The binder covered a small patch on an HNH endonuclease signature motif containing protein from Bacteroides. On this surface of helix ends and loops, a proline, a leucine and an isoleucine offered nonpolar contact, with glutamines, an aspartate and a serine around them.

Target sequence: MPFINKLPKKARKYTNDEKRKARQKIYNSSKWKQLRIAKLQQQPLCEECLKSDKITSAEHVHHSKSFMRANSEIELLDLAYNYSNLMSLCAECHNRLHREMKQKK

Starting design, a minibinder of 93 residues: DLGWVKKLVDLVLKLFDKVTKKYGLENPKMRRKFKRTAKYYARMYAKLGISKETVIMMNVQIMKVFLQKLQPKKYFSKELREVAAELKREILN

The binder met the target with its second and third helices. From helix 2, Thr37 and Tyr41 rested against target Ile55, while Tyr45 reached target Pro44 and Ser57. Along helix 3, Thr54, Met58 and Gln61 faced the target stretch from Gln41 to Leu45, and Ile62, Val65 and Lys69 covered the area around target Asp53 and Ile55.

All structures and binding outcomes here were computational estimates, and none was measured. Each variant was made from the best design so far, called the incumbent, and compared with it.

## Variant 1: Thr54 and Gln61

Leucine in place of both Thr54 and Gln61 gave a large predicted loss, and the starting design remained the incumbent. These helix 3 residues had formed hydrogen bonds with the backbone of target Gln41 and with target Gln43, respectively. Leucine side chains can make neither bond, which may explain why no reliable complex emerged, although the two effects could not be separated here.

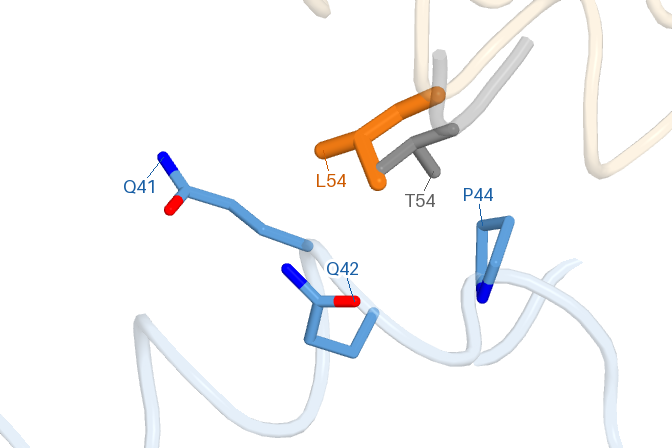
Leucine (orange) in place of Thr54 (gray), with target Gln41, Gln42 and Pro44 in blue. Only one of the repeated predictions is pictured each time, with dashes for its possible hydrogen bonds; the text goes by what most predictions agree on, which may be fewer bonds.

## Variant 2: Met44

With lysine in place of Met44, predicted affinity fell, and the mutation was dropped. The methionine, on helix 2, had only grazed target Ser57, yet the variant could not be placed on the target with confidence. So marginal a contact did not explain the result.

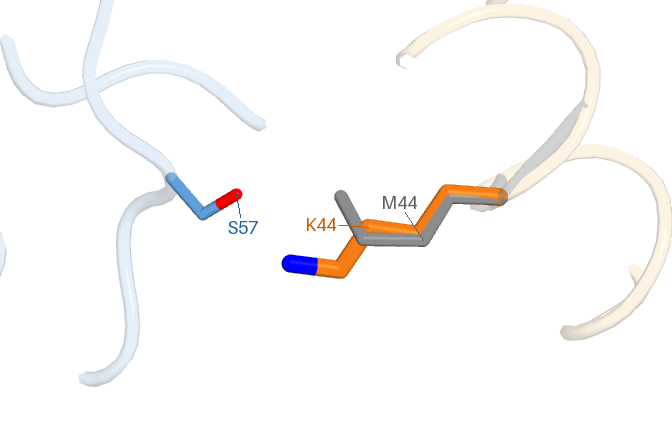
Lysine in place of Met44 near target Ser57, overlaid on the earlier design's pose.

## Variant 3: Tyr45 and Ile62

Glutamate in place of Tyr45 and serine in place of Ile62 were predicted to impair binding severely, and were not kept. Tyr45 had lain against target Pro44 and hydrogen-bonded to its backbone and to target Ser57, while Ile62 had touched target Ile55. The variant had no dependable binding mode, plausibly because two nonpolar contacts had been handed to smaller, polar side chains.

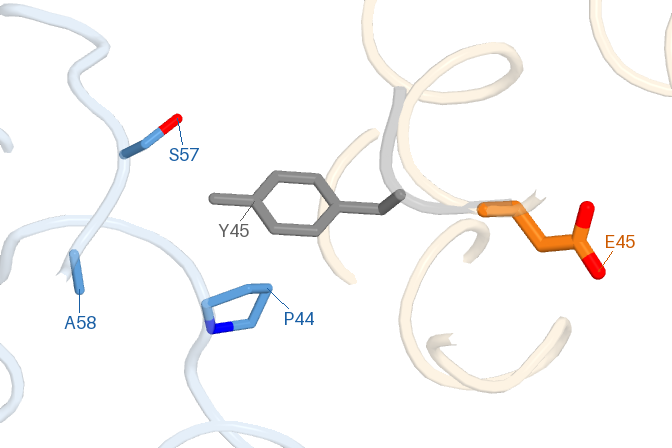
Glutamate in place of Tyr45, overlaid on the earlier pose with target Pro44, Ser57 and Ala58.

## Variant 4: Tyr45 and Ile62

Arginine in place of Tyr45, together with methionine in place of Ile62, made the modelled interaction far weaker. The incumbent stayed, and the variant's position on the target was uncertain. Both new side chains were sizeable but flexible, which suggested that bulk alone could not stand in for the flat ring on target Pro44, the branched side chain on target Ile55, or both.

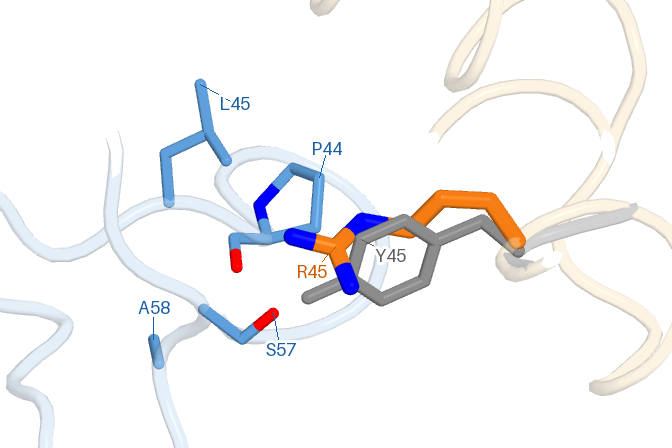
Arginine in place of Tyr45, overlaid on the earlier pose with target Pro44, Leu45, Ser57 and Ala58.

## Variant 5: Ile50

Phenylalanine in place of Ile50 was predicted to improve binding, and this variant became the incumbent. From the binder loop between helices 2 and 3, isoleucine had hardly reached target Gln41, whereas phenylalanine settled against it. The longer, broader ring probably closed a gap at the edge of the interface. Even a polar residue such as glutamine has methylene groups and a flat amide for a ring to rest on.

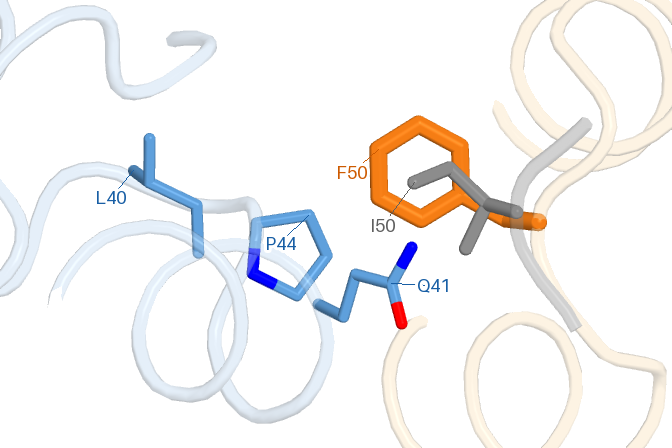
Phenylalanine in place of Ile50, beside target Leu40, Gln41 and Pro44.

## Variant 6: Tyr41 and Asn59

Phenylalanine in place of Tyr41 and methionine in place of Asn59 left predicted affinity about the same, so neither was carried forward. Phe41 still lay against target Leu45 and Ile55 but lacked the hydroxyl that had bonded to the Ile55 backbone. Position 59, on helix 3, made no consistent target contact in either form.

Elsewhere, binder Phe50 gained contact with target Pro44, and binder Gln61 lost its hydrogen bond to target Gln43. The ring at position 41 seemed to matter more than its hydroxyl, though gains and losses may have offset each other.

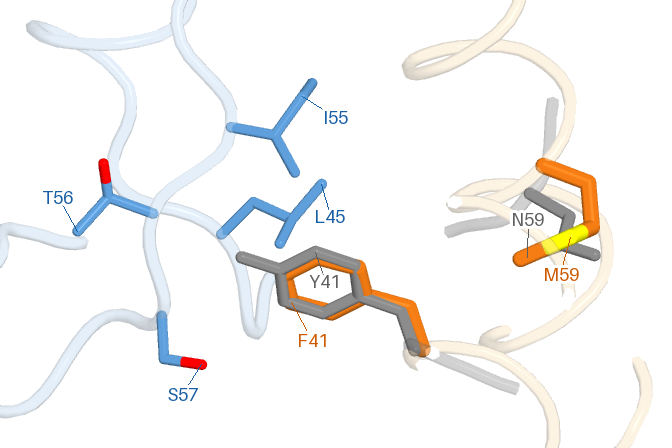
Phenylalanine in place of Tyr41 and methionine in place of Asn59, with target Leu45, Ile55, Thr56 and Ser57.

## Variant 7: Met58

With tryptophan in place of Met58, predicted affinity decreased sharply, and the incumbent stood. Methionine had fitted against target Pro44 and Leu45 in the middle of the interface, and no trustworthy arrangement was found with tryptophan. Its rigid double ring was probably too large for the space between the two proteins.

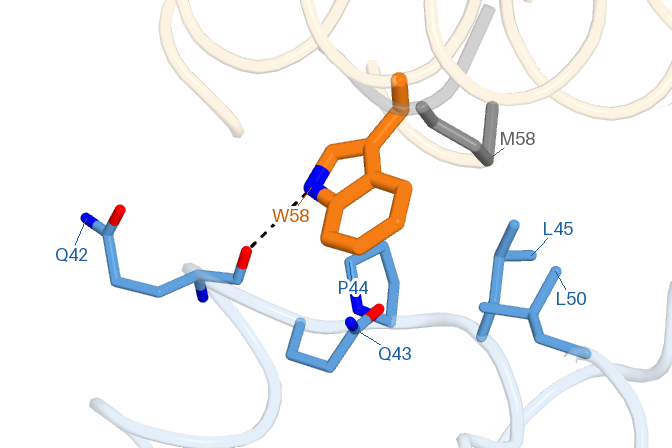
Tryptophan in place of Met58, with target Gln42, Gln43, Pro44, Leu45 and Leu50.

## Variant 8: Tyr45 and Ile62

Glycine in place of Tyr45 and glutamate in place of Ile62 brought a large predicted loss and were discarded. The complex could not be modelled reliably. Glycine removed the side chain that had met target Pro44 and Ser57 and may have loosened helix 2, while glutamate put a charge where nonpolar target Ile55 had been covered. Either might have been enough.

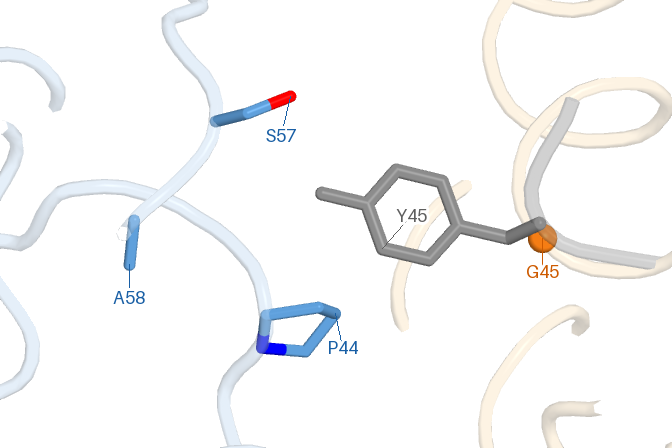
Glycine in place of Tyr45, overlaid on the earlier pose with target Pro44, Ser57 and Ala58.

## Variant 9: Gln61

Valine in place of Gln61 made the modelled interaction much weaker, so glutamine stayed. Its amide had hydrogen-bonded to target Gln43, and the variant had no well-defined placement. Valine is shorter, has no polar side-chain group and is less suited to helices, so the loss could have reflected reach, bonding or the stability of helix 3.

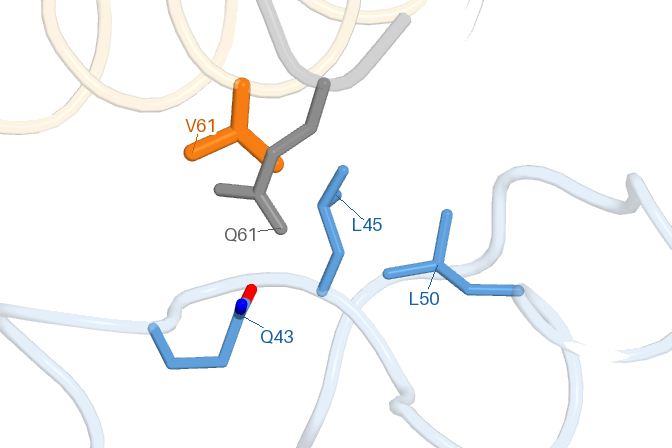
Valine in place of Gln61, with target Gln43, Leu45 and Leu50.

## Variant 10: Met44 and Gln68

With lysine in place of Met44 and histidine in place of Gln68, predicted affinity rose, and both joined Phe50 in the new incumbent. The old residues had only brushed the target. Now Lys44 hydrogen-bonded to target Ser57, and His68, on helix 3, leaned against target Asp53 and hydrogen-bonded to it.

Histidine can offer a carboxylate both a donor and a flat surface. Since lysine alone had given a predicted loss in variant 2, histidine was the likelier contributor, but that earlier design lacked Phe50 and the comparison was indirect.

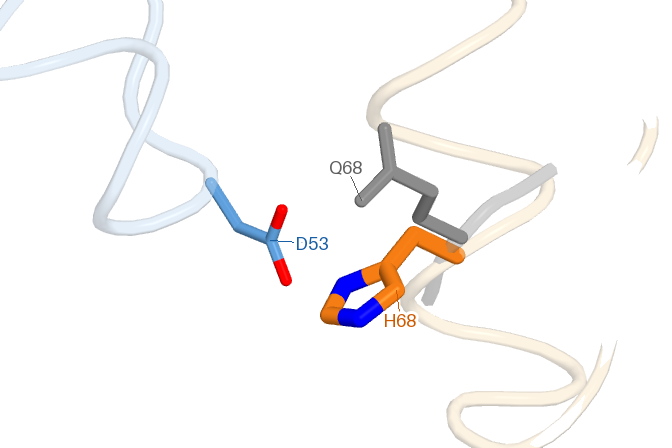
Histidine in place of Gln68, beside target Asp53.

## Variant 11: Gln71

Asparagine in place of Gln71 made no appreciable difference to predicted affinity and was not adopted. Neither residue, in a binder loop after helix 3, kept a stable contact with the target. Shortening the side chain by one carbon presumably left the interface undisturbed.

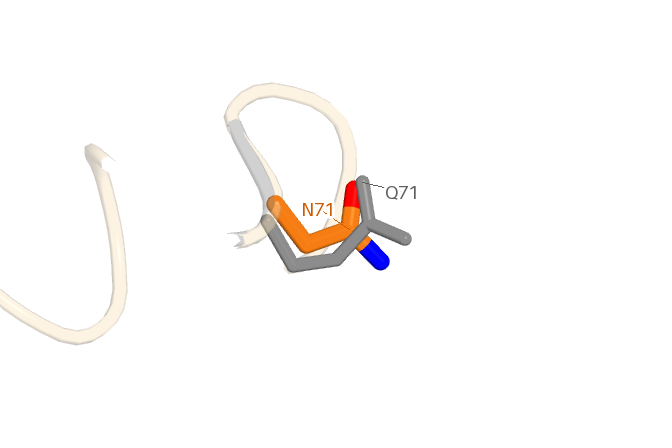
Asparagine in place of Gln71, with no target residue near enough to be drawn.

## Variant 12: Lys44

With valine in place of Lys44, the modelled interaction held roughly steady, and the incumbent kept its lysine. The hydrogen bond from this position to target Ser57 disappeared, while binder Gln61 picked up contact with target Leu50. Unless that contact compensated, the lysine's bond was worth little, again pointing to His68 for the predicted gain in variant 10.

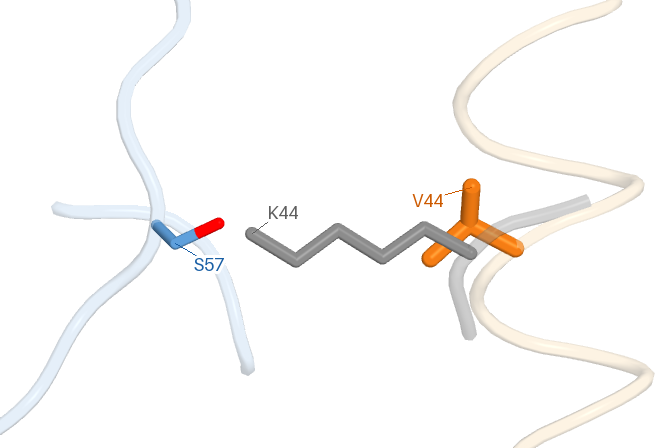
Valine in place of Lys44, with target Ser57.

## Variant 13: Val65

Lysine in place of Val65 was predicted to impair binding greatly and was rejected. Valine had nestled against target Asp53 and Ile55, whereas the variant yielded no convincing complex. A nearby aspartate can make lysine look attractive, but a long, charged side chain probably fitted poorly in a close contact shared with isoleucine.

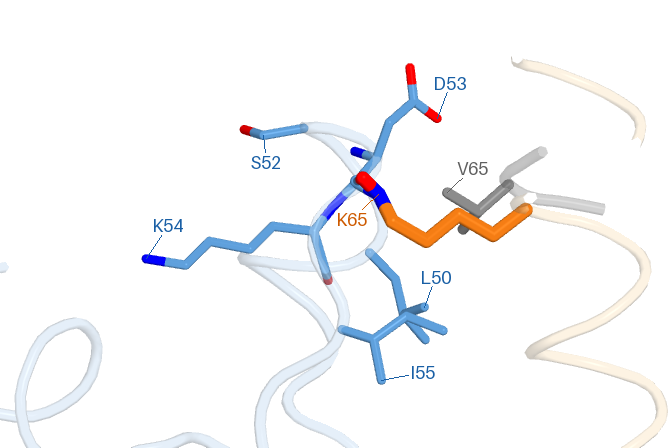
Lysine in place of Val65, with target Leu50, Ser52, Asp53, Lys54 and Ile55.

## Variant 14: Tyr41 and Ile62

Lysine in place of Tyr41 and methionine in place of Ile62 caused predicted affinity to fall steeply, leaving the incumbent unchanged. Both original residues had touched target Ile55, and Tyr41 had also covered target Leu45. The variant's binding mode was unresolved. Trading a ring for a charge, reshaping position 62, or both may have disrupted this nonpolar cluster.

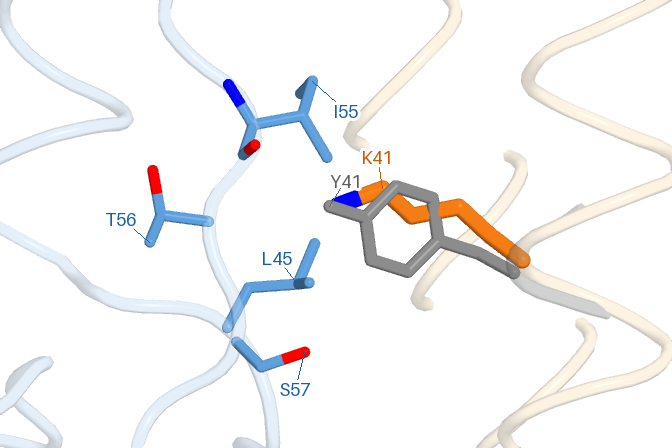
Lysine in place of Tyr41, overlaid on the earlier pose with target Leu45, Ile55, Thr56 and Ser57.

## Variant 15: His68

Leucine in place of His68 gave a predicted loss, so histidine was retained. Leucine made only glancing contact with target Asp53, giving up both the hydrogen bond and the close fit of the ring. This single mutation supported the inference that the aspartate was better served by a polar partner at position 68.

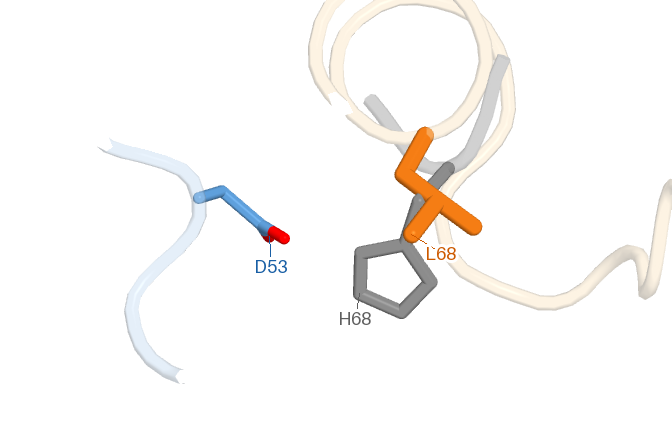
Leucine in place of His68, beside target Asp53.

## Variant 16: Ile62

With leucine in place of Ile62, the modelled interaction became far weaker, and the mutation was set aside. Isoleucine had sat against target Ile55, and the leucine variant could not be positioned reliably. The two side chains differ only in branching, so exact shape appeared to matter. The changes at position 62 might therefore have sufficed for the predicted losses in variants 3, 4, 8 and 14, leaving the tyrosines' share unknown.

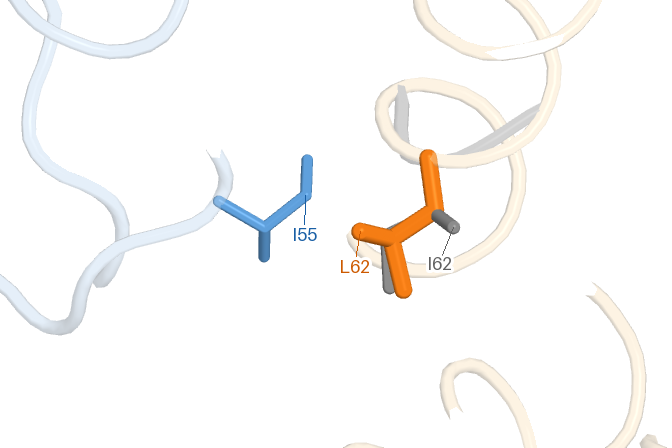
Leucine in place of Ile62, overlaid on the earlier pose with target Ile55.

## Variant 17: Val65

Phenylalanine in place of Val65 decreased predicted affinity and was not kept. The ring maintained contact with target Asp53 and Ile55 and also reached target Leu50. Binder Tyr45 gained packing against target Ser57, and binder Met57 and Gln61 engaged target Gln42.

On helix 2, however, Thr37 parted from target Ile55, Tyr41 parted from target Leu45, and Lys44 lost its bond to target Ser57. The larger residue seemed to have shifted the binder, gaining new contacts at the expense of more useful ones.

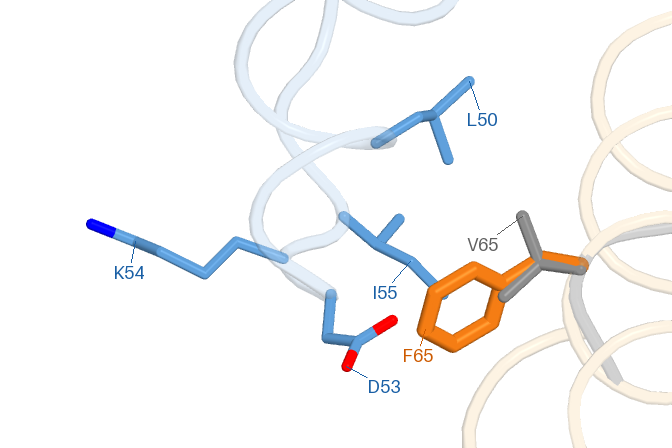
Phenylalanine in place of Val65, with the old binder overlaid on the new pose beside target Leu50, Asp53, Lys54 and Ile55.

## Variant 18: Thr54

Leucine in place of Thr54, this time alone, was predicted to impair binding, and threonine stayed. It had hydrogen-bonded to the backbone of target Gln41 and touched target Pro44, whereas leucine merely skimmed target Gln41 and Gln42. A small hydroxyl-bearing residue apparently suited this close approach to the backbone. The predicted loss was milder than in variant 1, consistent with an added cost there from replacing Gln61, though the incumbents differed.

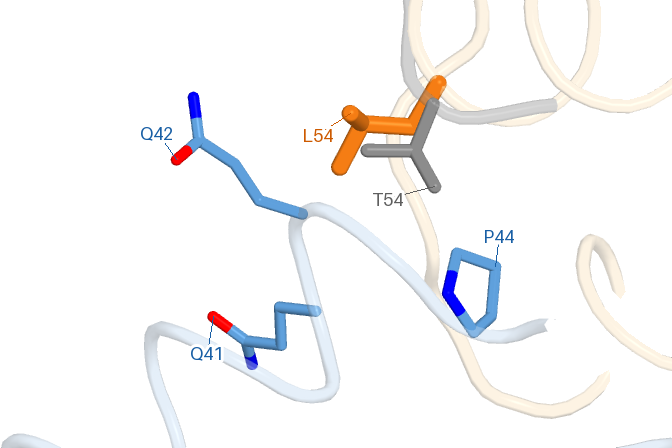
Leucine in place of Thr54, with target Gln41, Gln42 and Pro44.

## Variant 19: Met58

Valine in place of Met58 made the modelled interaction stronger and was carried forward. Valine preserved the contacts with target Pro44 and Leu45, and binder Tyr45 now reached target Leu45 as well. A compact side chain may have let the neighbouring ring settle closer, a reading that also fitted the large predicted loss with tryptophan.

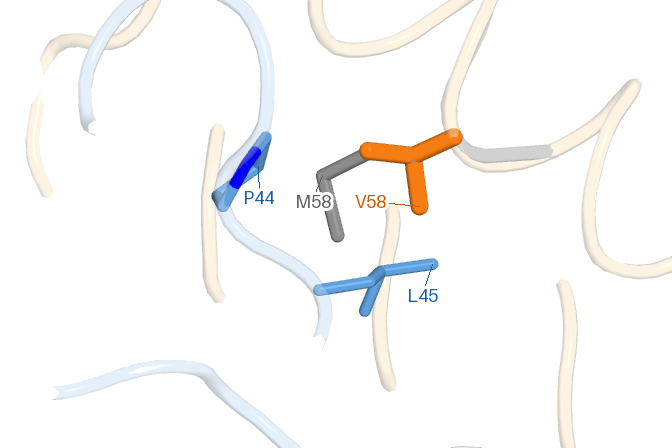
Valine in place of Met58, with target Pro44 and Leu45.

## What the predictions favored

Variant 19 was the best design overall, with a large predicted gain over the start. It carried lysine in place of Met44, phenylalanine in place of Ile50, valine in place of Met58 and histidine in place of Gln68.

Final sequence: DLGWVKKLVDLVLKLFDKVTKKYGLENPKMRRKFKRTAKYYARKYAKLGFSKETVIMVNVQIMKVFLHKLQPKKYFSKELREVAAELKREILN

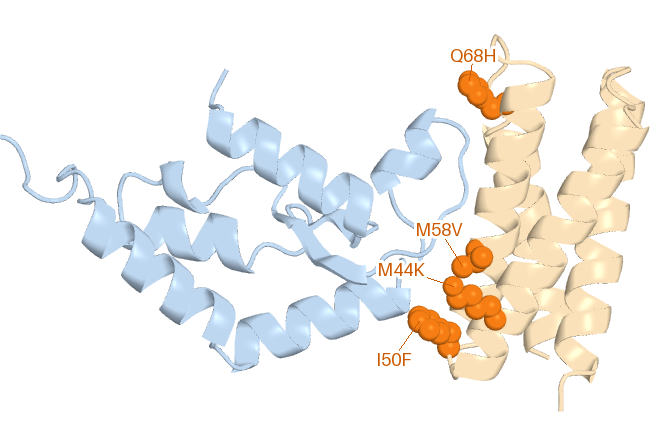
The final complex, with the target pale blue, the binder pale orange and the side chains that differ from the start as orange spheres.

The predictions favored a closely fitted nonpolar centre over target Pro44, Leu45 and Ile55. On the binder, this meant compact, beta-branched residues along helix 3: valine at 58, isoleucine at 62 and valine at 65. Helix 2 completed the cover with Thr37 and aromatic rings at 41 and 45, although neither ring was tested alone. At the edge, the larger Phe50 was preferred to isoleucine against target Gln41.

Around that centre, the predictions favored hydrogen-bonding side chains: Thr54 for the backbone of target Gln41, Gln61 for target Gln43, and His68 for target Asp53, which the unvaried Lys69 also engaged. Binder positions 44 and 71 tolerated valine and asparagine, respectively. The changes to avoid were bulky rings at 58 or 65, lysine at 65, even a modest change of shape at 62, and aliphatic replacements for the polar residues at 54, 61 and 68.